The binder covers a largely helical face of a crAss001_48 related protein from Lactobacillales. Charged and polar side chains make up most of this surface, with an exposed tyrosine and leucine toward one end. The binder, a 93-residue minibinder, lays its first two helices across it.

Target sequence: MKPNEQVIKELIAERDDLQDKLSKLRKFTNSETFYEKVSLSQARGLNMQEKAMDEYITALNIRIGDLTK

Starting binder sequence: SEEDARRKKEDLERLKRQAKIAFKAHQAAKRALAAAGGTDPELQAKVRGFKQIVLDLVYYQLDLIMELADFGDPDFDADAEAAELQRFYNSID

Predicted complex (target, then binder):
Amino acid sequence: MKPNEQVIKELIAERDDLQDKLSKLRKFTNSETFYEKVSLSQARGLNMQEKAMDEYITALNIRIGDLTK
Amino acid sequence: SEEDARRKKEDLERLKRQAKIAFKAHQAAKRALAAAGGTDPELQAKVRGFKQIVLDLVYYQLDLIMELADFGDPDFDADAEAAELQRFYNSID
């Protein structure tokens, strides 16, 4: 079982990496020409992916908060 | 947390912009269908597909409004946001 300190560091790193990826995805999905660049299925999938990544970040923040009490 | 609430407020504004972009694409597909005589099956499918994407984004906004309401931020008027979203939803055809 990993020490809490190491787990906290790993969760923060994962969250920060995911936030960087989400920021790039948002630039793409929020473009005025987004729907000109991708198929409807890809557009729907990318919007769903954006929502899922945001919820994942929320979950990581909950876990980090709990472990740092 | 207060930082999470701030991020989610920013995300709500981002979702509004995304929904407007998708709505413009939906309206453009409807105009193209009408210009083609109203019966083109590929354009009909585009209209349905864009409508579904707009509806997905309405749902994501509602979910986030409910989450923000649970934070209890006095500067966030959940009822006003829900009313704005309802008006947008009602405009989708």

Every structure and every change in binding described here is predicted by computer, and none is measured. Each trial mutates the best design so far, called the parent sequence, and is compared with it.

Trial 1 makes A25Y in the binder's first helix. The variant, set against the parent sequence, is predicted to be a stronger binder. Ala25 touches only the target's Tyr35. Tyr25 keeps that contact and also reaches the target's Glu36, packing against it and forming a hydrogen bond. The larger, polar ring seems to use surface that a methyl group cannot reach. A25Y joins the parent sequence.

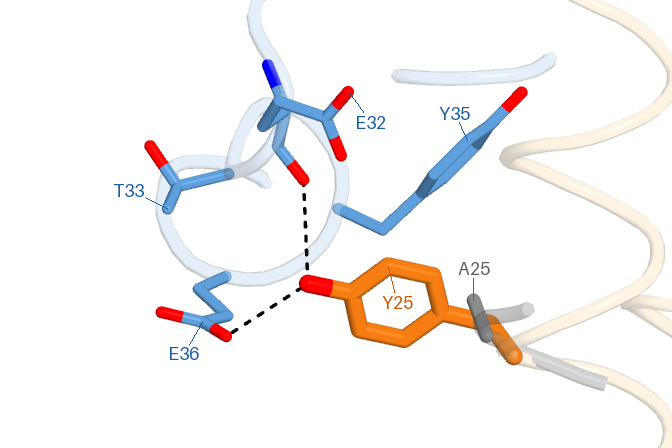
A25Y beside target Glu32, Tyr35 and Glu36, with the old side chain gray, the new one orange and the target's residues blue. Only one of the repeated predictions is pictured each time, with dashes for its possible hydrogen bonds; the discussion ignores those that don't recur across predictions.

Trial 2 tries I21L, one turn back along that helix. In silico, it should not alter affinity. Leucine rests on the target's Glu32 and Tyr35 just as isoleucine does, suggesting that either shape serves. The binder's Arg17 loses a hydrogen bond to the backbone of target Asn30, at no evident net cost. Ile21 stays.

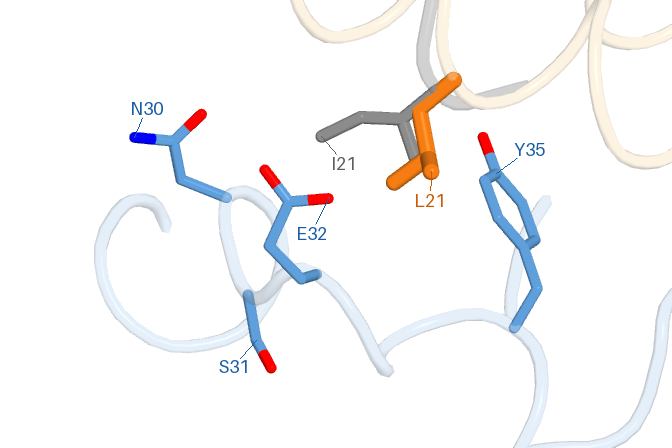
I21L with target Asn30, Glu32 and Tyr35.

Trial 3 combines K8R and R14T in the first helix with E67L in the second. The binder's predicted hold loosens sharply. In the parent sequence, Lys8 forms a salt bridge with target Asp54 and a hydrogen bond with Thr58, Arg14 lies against target Arg26 and Asn30, and Glu67 only grazes target Thr58. The variant has no reliably modelled binding position, so its contacts cannot be read and no single mutation can be blamed. All three are dropped.

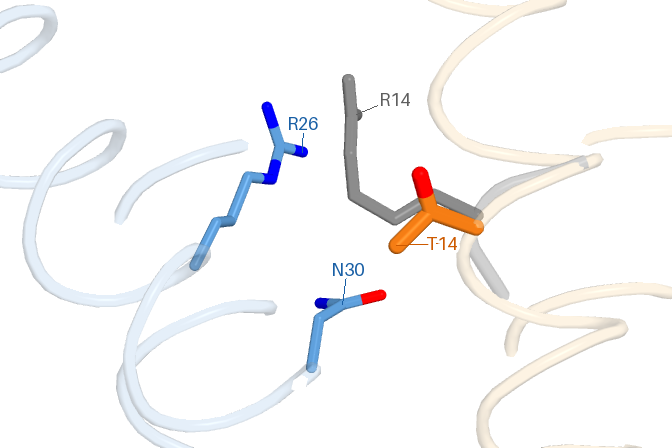
R14T near target Arg26 and Asn30, with the variant laid onto the earlier design's pose.

Trial 4 introduces L57V in the second helix. The variant's predicted affinity sinks below that of the parent sequence. Leu57 lightly brushes the target's Tyr35 and Asn47, while the shorter valine brushes only Asn47. Such faint contacts explain little, though valine may leave a gap, and its branching close to the backbone suits a helix less well. Leu57 is kept.

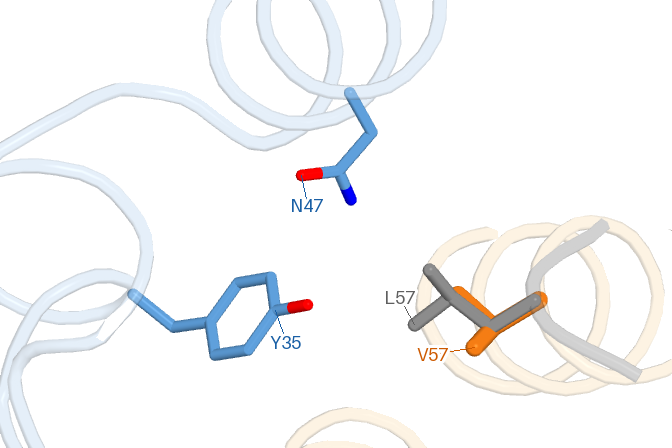
L57V with target Tyr35 and Asn47.

Trial 5 brings together R14Y, Q52K and I53V. The computed call is that binding is far down. Besides the contacts of Arg14, the parent sequence has Gln52 against target Arg44 and Ile53 against target Tyr35 and Arg44. The variant cannot be placed on the target with any certainty. A lysine beside an arginine could be repelled, and valine could pack less fully, but neither idea is tested alone. The set is discarded.

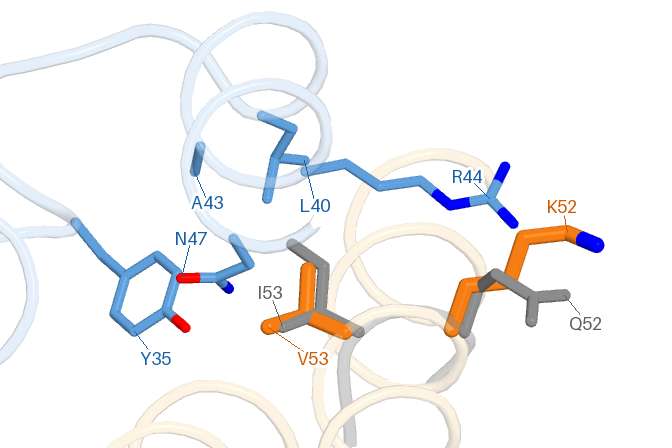
I53V and Q52K near target Tyr35, Leu40 and Arg44, with the variant laid onto the earlier design's pose.

Trial 6 makes Q18K in the first helix. Compared with the parent sequence, this variant is a stronger binder in the model. Gln18 lies against the target's Asn30. Lys18 does too, and adds a salt bridge to target Glu50 and hydrogen bonds to Asn47 and the backbone of Thr29. A long side chain with a positive tip appears well matched to this cluster of oxygen atoms, even though the binder's Arg17 loses its backbone hydrogen bond. Q18K is carried forward.

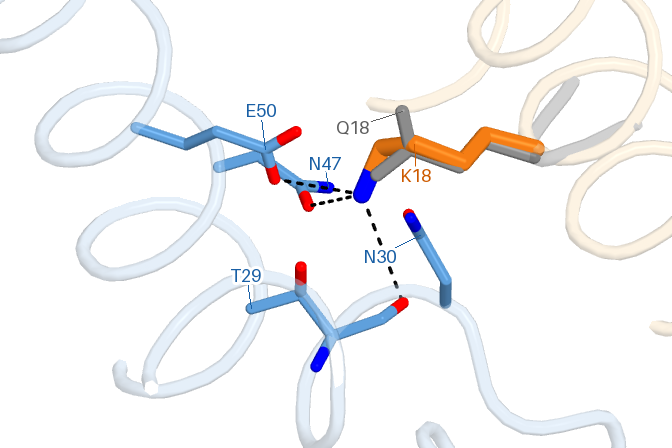
Q18K with target Thr29, Asn30, Asn47 and Glu50.

Trial 7 combines I21V with D63W and L64T in the second helix. In silico, they should raise affinity. Val21 preserves the packing on target Glu32 and Tyr35. Asp63 pairs with target Lys51 but sits close to the like-charged Glu55, whereas Trp63 packs on both and hydrogen bonds to Glu55. Thr64 gains a hydrogen bond to target Lys51 where leucine has no steady partner.

Farther off, the binder's Lys8 gains a salt bridge to target Glu55 while nearing Lys51, and its Lys18 settles against target Glu50. Relief of repulsion and added contact are plausible reasons for the gain, but the credit belongs to the group. All three enter the parent sequence.

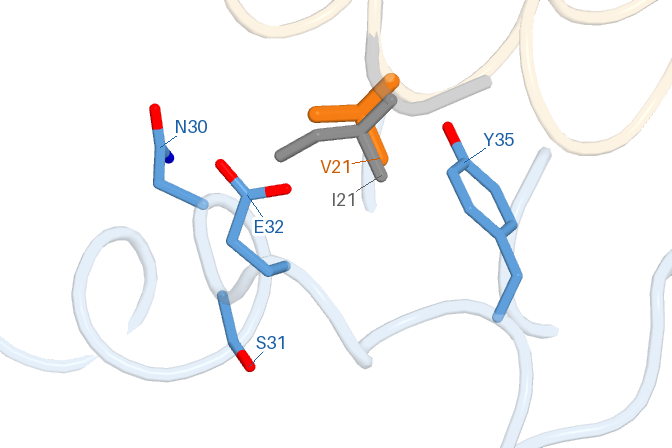
I21V with target Asn30, Glu32 and Tyr35.

Trial 8 tests Y60F in the second helix. The modelled hold on the target is essentially unchanged. Tyr60 lies on the target's Lys51, and phenylalanine keeps that contact while adding Met48. The hydroxyl looks dispensable, but the extra packing brings no clear gain, so Tyr60 remains.

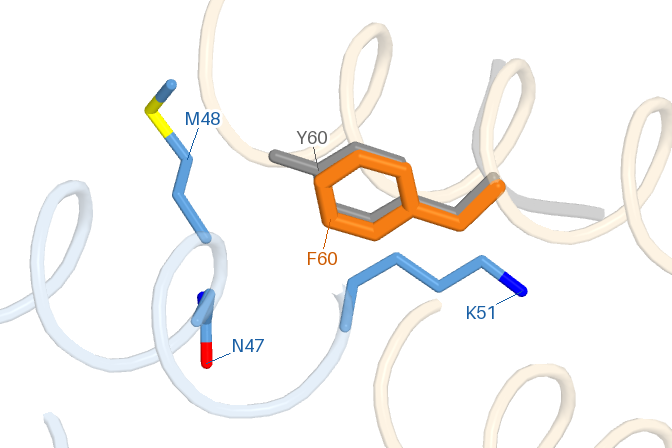
Y60F with target Met48 and Lys51.

Trial 9 makes K24R in the first helix. The variant's computed affinity probably stays level with the parent sequence. Both side chains form a salt bridge with the target's Glu32, so either carrier of positive charge seems adequate. Lys24 stays.

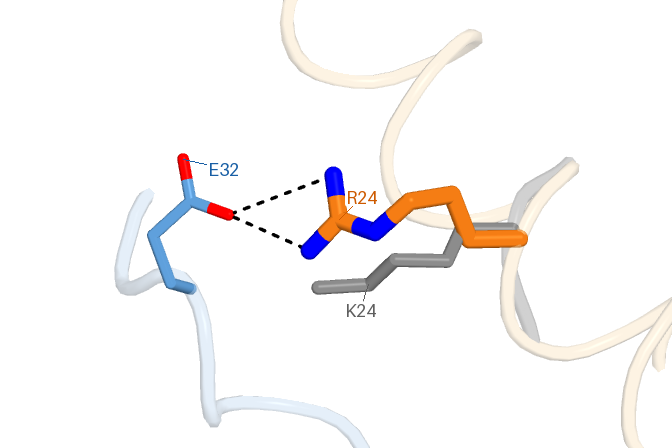
K24R with target Glu32.

Trial 10 places G49Q in the second helix. Here the prediction is that binding is flat. Gly49 scarcely meets the target's Leu40, while glutamine packs against it. The binder's Ile53 also reaches Leu40, and its Glu67 pairs with target Lys51. More contacts do not necessarily make a better design, and the mutation is left behind.

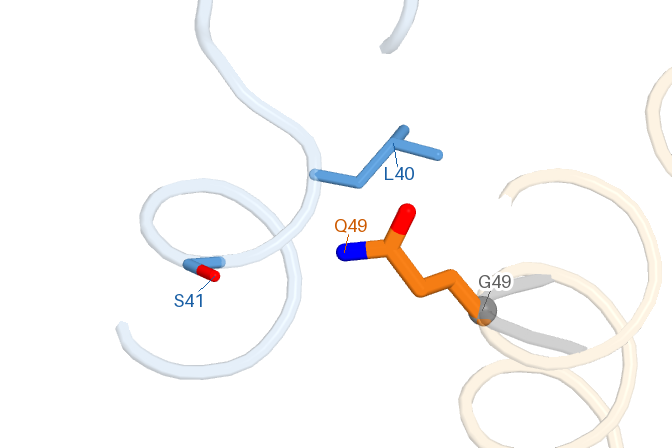
G49Q with target Leu40 and Ser41.

Trial 11 combines F50W, D56P and E67D, all in the second helix. Set against the parent sequence, the variant is predicted to be a much weaker binder. Trp50 covers target Tyr35 and Leu40 as phenylalanine does, and Asp67 remains near the like-charged target Glu55. Pro56, however, gives up the salt bridge from Asp56 to target Arg44, and proline tends to distort helices. The binder's Lys18 and Val21 also lose some packing, although its Ile53 gains target Leu40. Proline is a natural suspect, but it is not tested alone. None is kept.

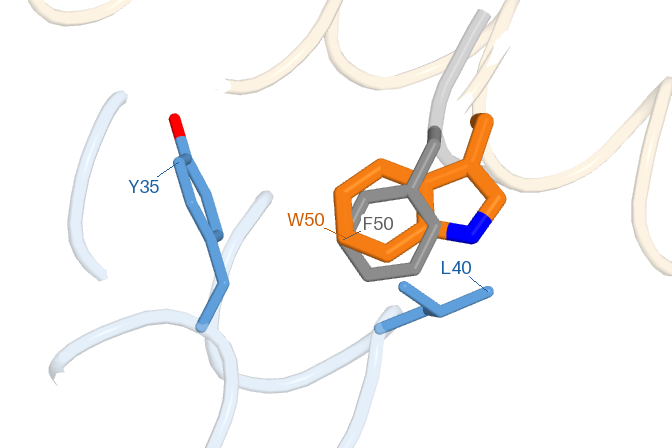
F50W with target Tyr35 and Leu40.

Trial 12 makes D4E, K18Q and T64L. In silico, these should lower affinity greatly. Glu4, early in the first helix, packs on target Asn61, which aspartate only skims. Gln18 retains contact with target Asn30 and a hydrogen bond to Glu50, but loses the salt bridge and the bonds to Thr29 and Asn47. Leu64 cannot hydrogen bond to target Lys51. The result fits the value of Lys18 seen in trial 6, though the other mutations may contribute. The parent sequence stands.

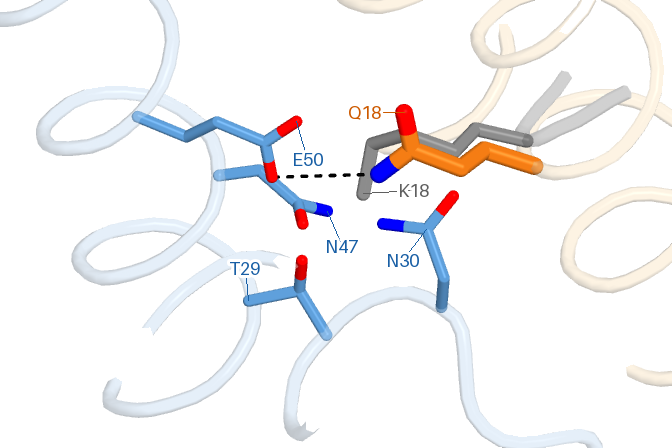
K18Q with target Thr29, Asn30, Asn47 and Glu50.

Trial 13 tries W63F. The predicted hold stays about the same. Phenylalanine still lies on the target's Glu55, but lacks tryptophan's hydrogen bond to it and the packing on target Lys51. Those two contacts therefore seem nonessential, and an uncharged ring may be enough. Trp63 is retained.

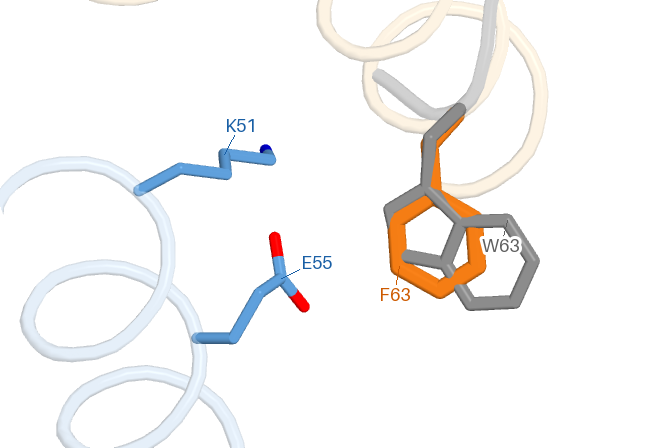
W63F with target Lys51 and Glu55.

Trial 14 introduces D11Y in the first helix. Modelled affinity probably remains level with the parent sequence. Asp11 forms a salt bridge with target Arg26 but lies near the like-charged Asp54. Tyrosine exchanges both for packing on target Glu50, Lys51 and Asp54. The binder's Asp4 and Arg7 gain contacts, while its Arg14 and Thr64 lose some. Gains and losses may cancel, and Asp11 stays.

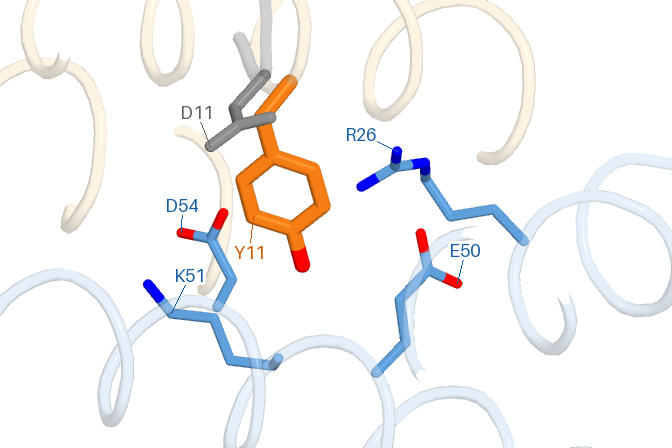
D11Y with target Arg26, Glu50, Lys51 and Asp54.

Trial 15 combines D4L, D11E and Y60F. The computed verdict is that binding is up. Leu4 trades a faint touch on target Asn61 for hydrophobic packing on Ile62. The longer Glu11 bridges to both Arg26 and Lys51 of the target and packs on Asp54, despite lying near the negative charges of Asp54 and Glu50. Phe60 again adds target Met48. Since Y60F alone makes no clear difference, the gain probably involves position 4, position 11 or both. All three join the parent sequence.

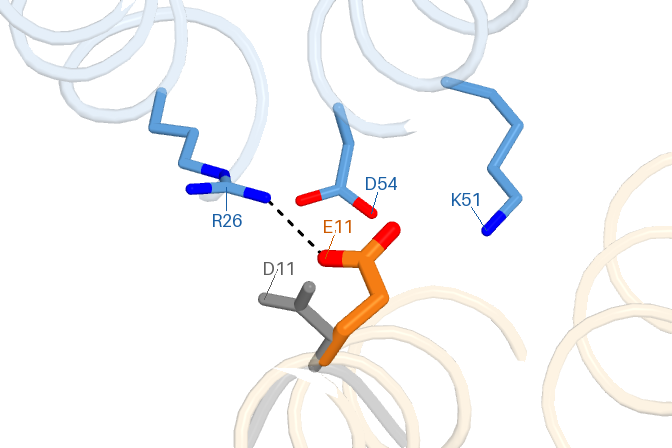
D11E with target Arg26, Lys51 and Asp54.

Trial 16 makes L4M. Beside the parent sequence, the variant is predicted to be an equivalent binder. Methionine keeps leucine's contact with target Ile62 and extends to Asn61, suggesting that either nonpolar side chain suits this edge of the interface. Leu4 stays.

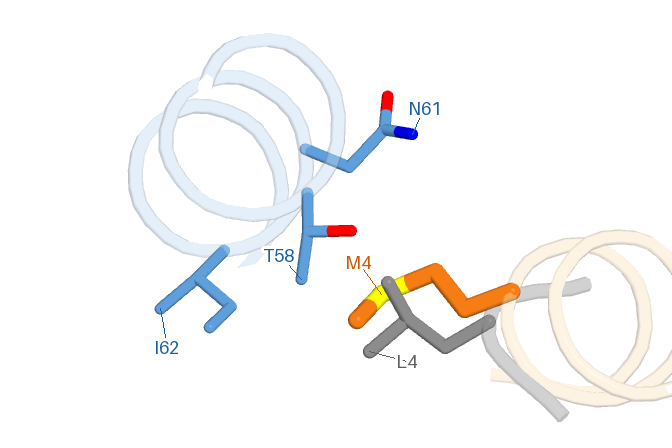
L4M with target Asn61 and Ile62.

Trial 17 tests A22M in the first helix. In silico, it should lower affinity by a wide margin. Both residues touch the target's Tyr35, but with methionine present the binder's Lys18 loses its hydrogen bond to the backbone of target Thr29 and its packing on Asn30 and Glu50. The bulkier side chain probably crowds a close fit and disturbs the neighboring turn of helix. Ala22 is kept.

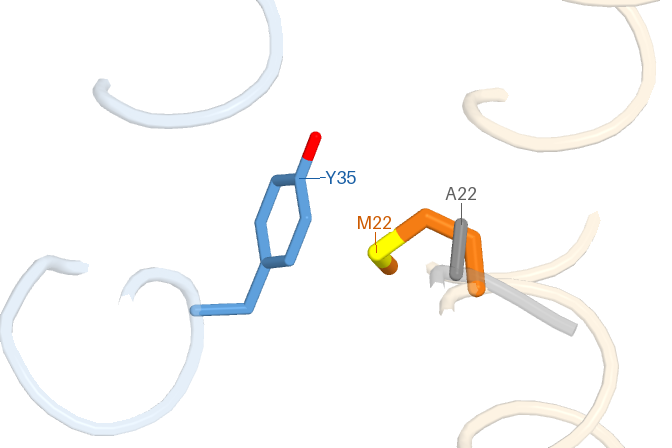
A22M with target Tyr35.

Trial 18 makes R7T, also in the first helix. The binder's modelled hold is about unchanged. Arg7 hydrogen bonds to target Gln19 and forms a salt bridge with Asp54, but sits near the positive target Arg26. Threonine has no lasting contact with the target, so the lost attraction and the relieved repulsion may balance. Arg7 remains.

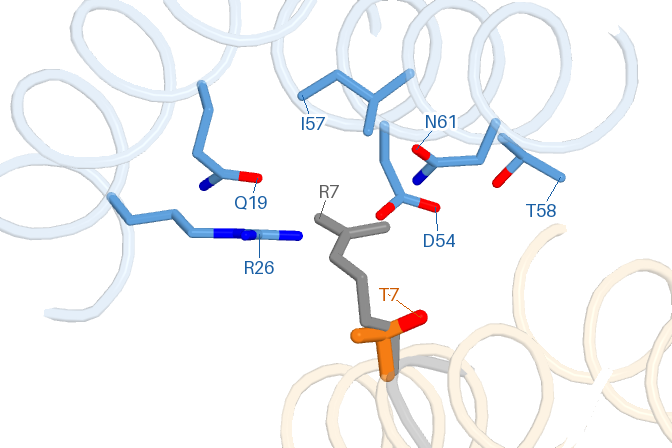
R7T with target Gln19, Arg26 and Asp54.

The best design overall is the one from trial 15, carrying D4L, D11E, Q18K, I21V, A25Y, Y60F, D63W and L64T. It is predicted to bind far better than the starting design, and its interface is modelled with confidence.

Final binder sequence: SEELARRKKEELERLKRKAKVAFKYHQAAKRALAAAGGTDPELQAKVRGFKQIVLDLVYFQLWTIMELADFGDPDFDADAEAAELQRFYNSID

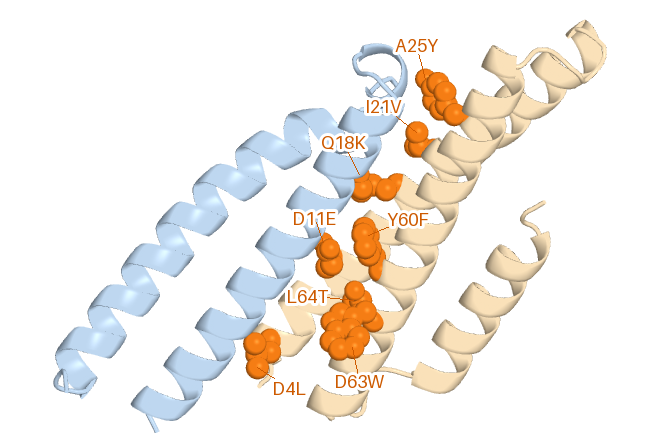
The whole final complex, with the target pale blue, the binder pale orange and the side chains that differ from the start as orange spheres.

The predictions favor a binder that fits closely around the target's Tyr35. That means tyrosine at binder position 25 to reach target Glu36, a small alanine at 22, and leucine rather than valine at 57, with Phe50, Ile53 and an aliphatic residue at 21 completing the packing. They also favor lysine at 18, where it meets target Thr29, Asn47 and Glu50.

Along the target's charged stretch, the favored design offers Glu11 to Arg26 and Lys51, Lys8 to Asp54 and Glu55, Thr64 to Lys51 and an aromatic ring at 63 to Glu55. A nonpolar residue at 4 covers target Ile62, and Asp56 pairs with target Arg44. The support for these choices comes mainly from grouped mutations. Binder positions 7, 24, 49 and 60 tolerate the alternatives tried.

The predictions argue against bulk at 22, valine at 57 and giving up Lys18. Proline at 56 and replacing Arg14 also call for caution, although both appear only alongside other mutations.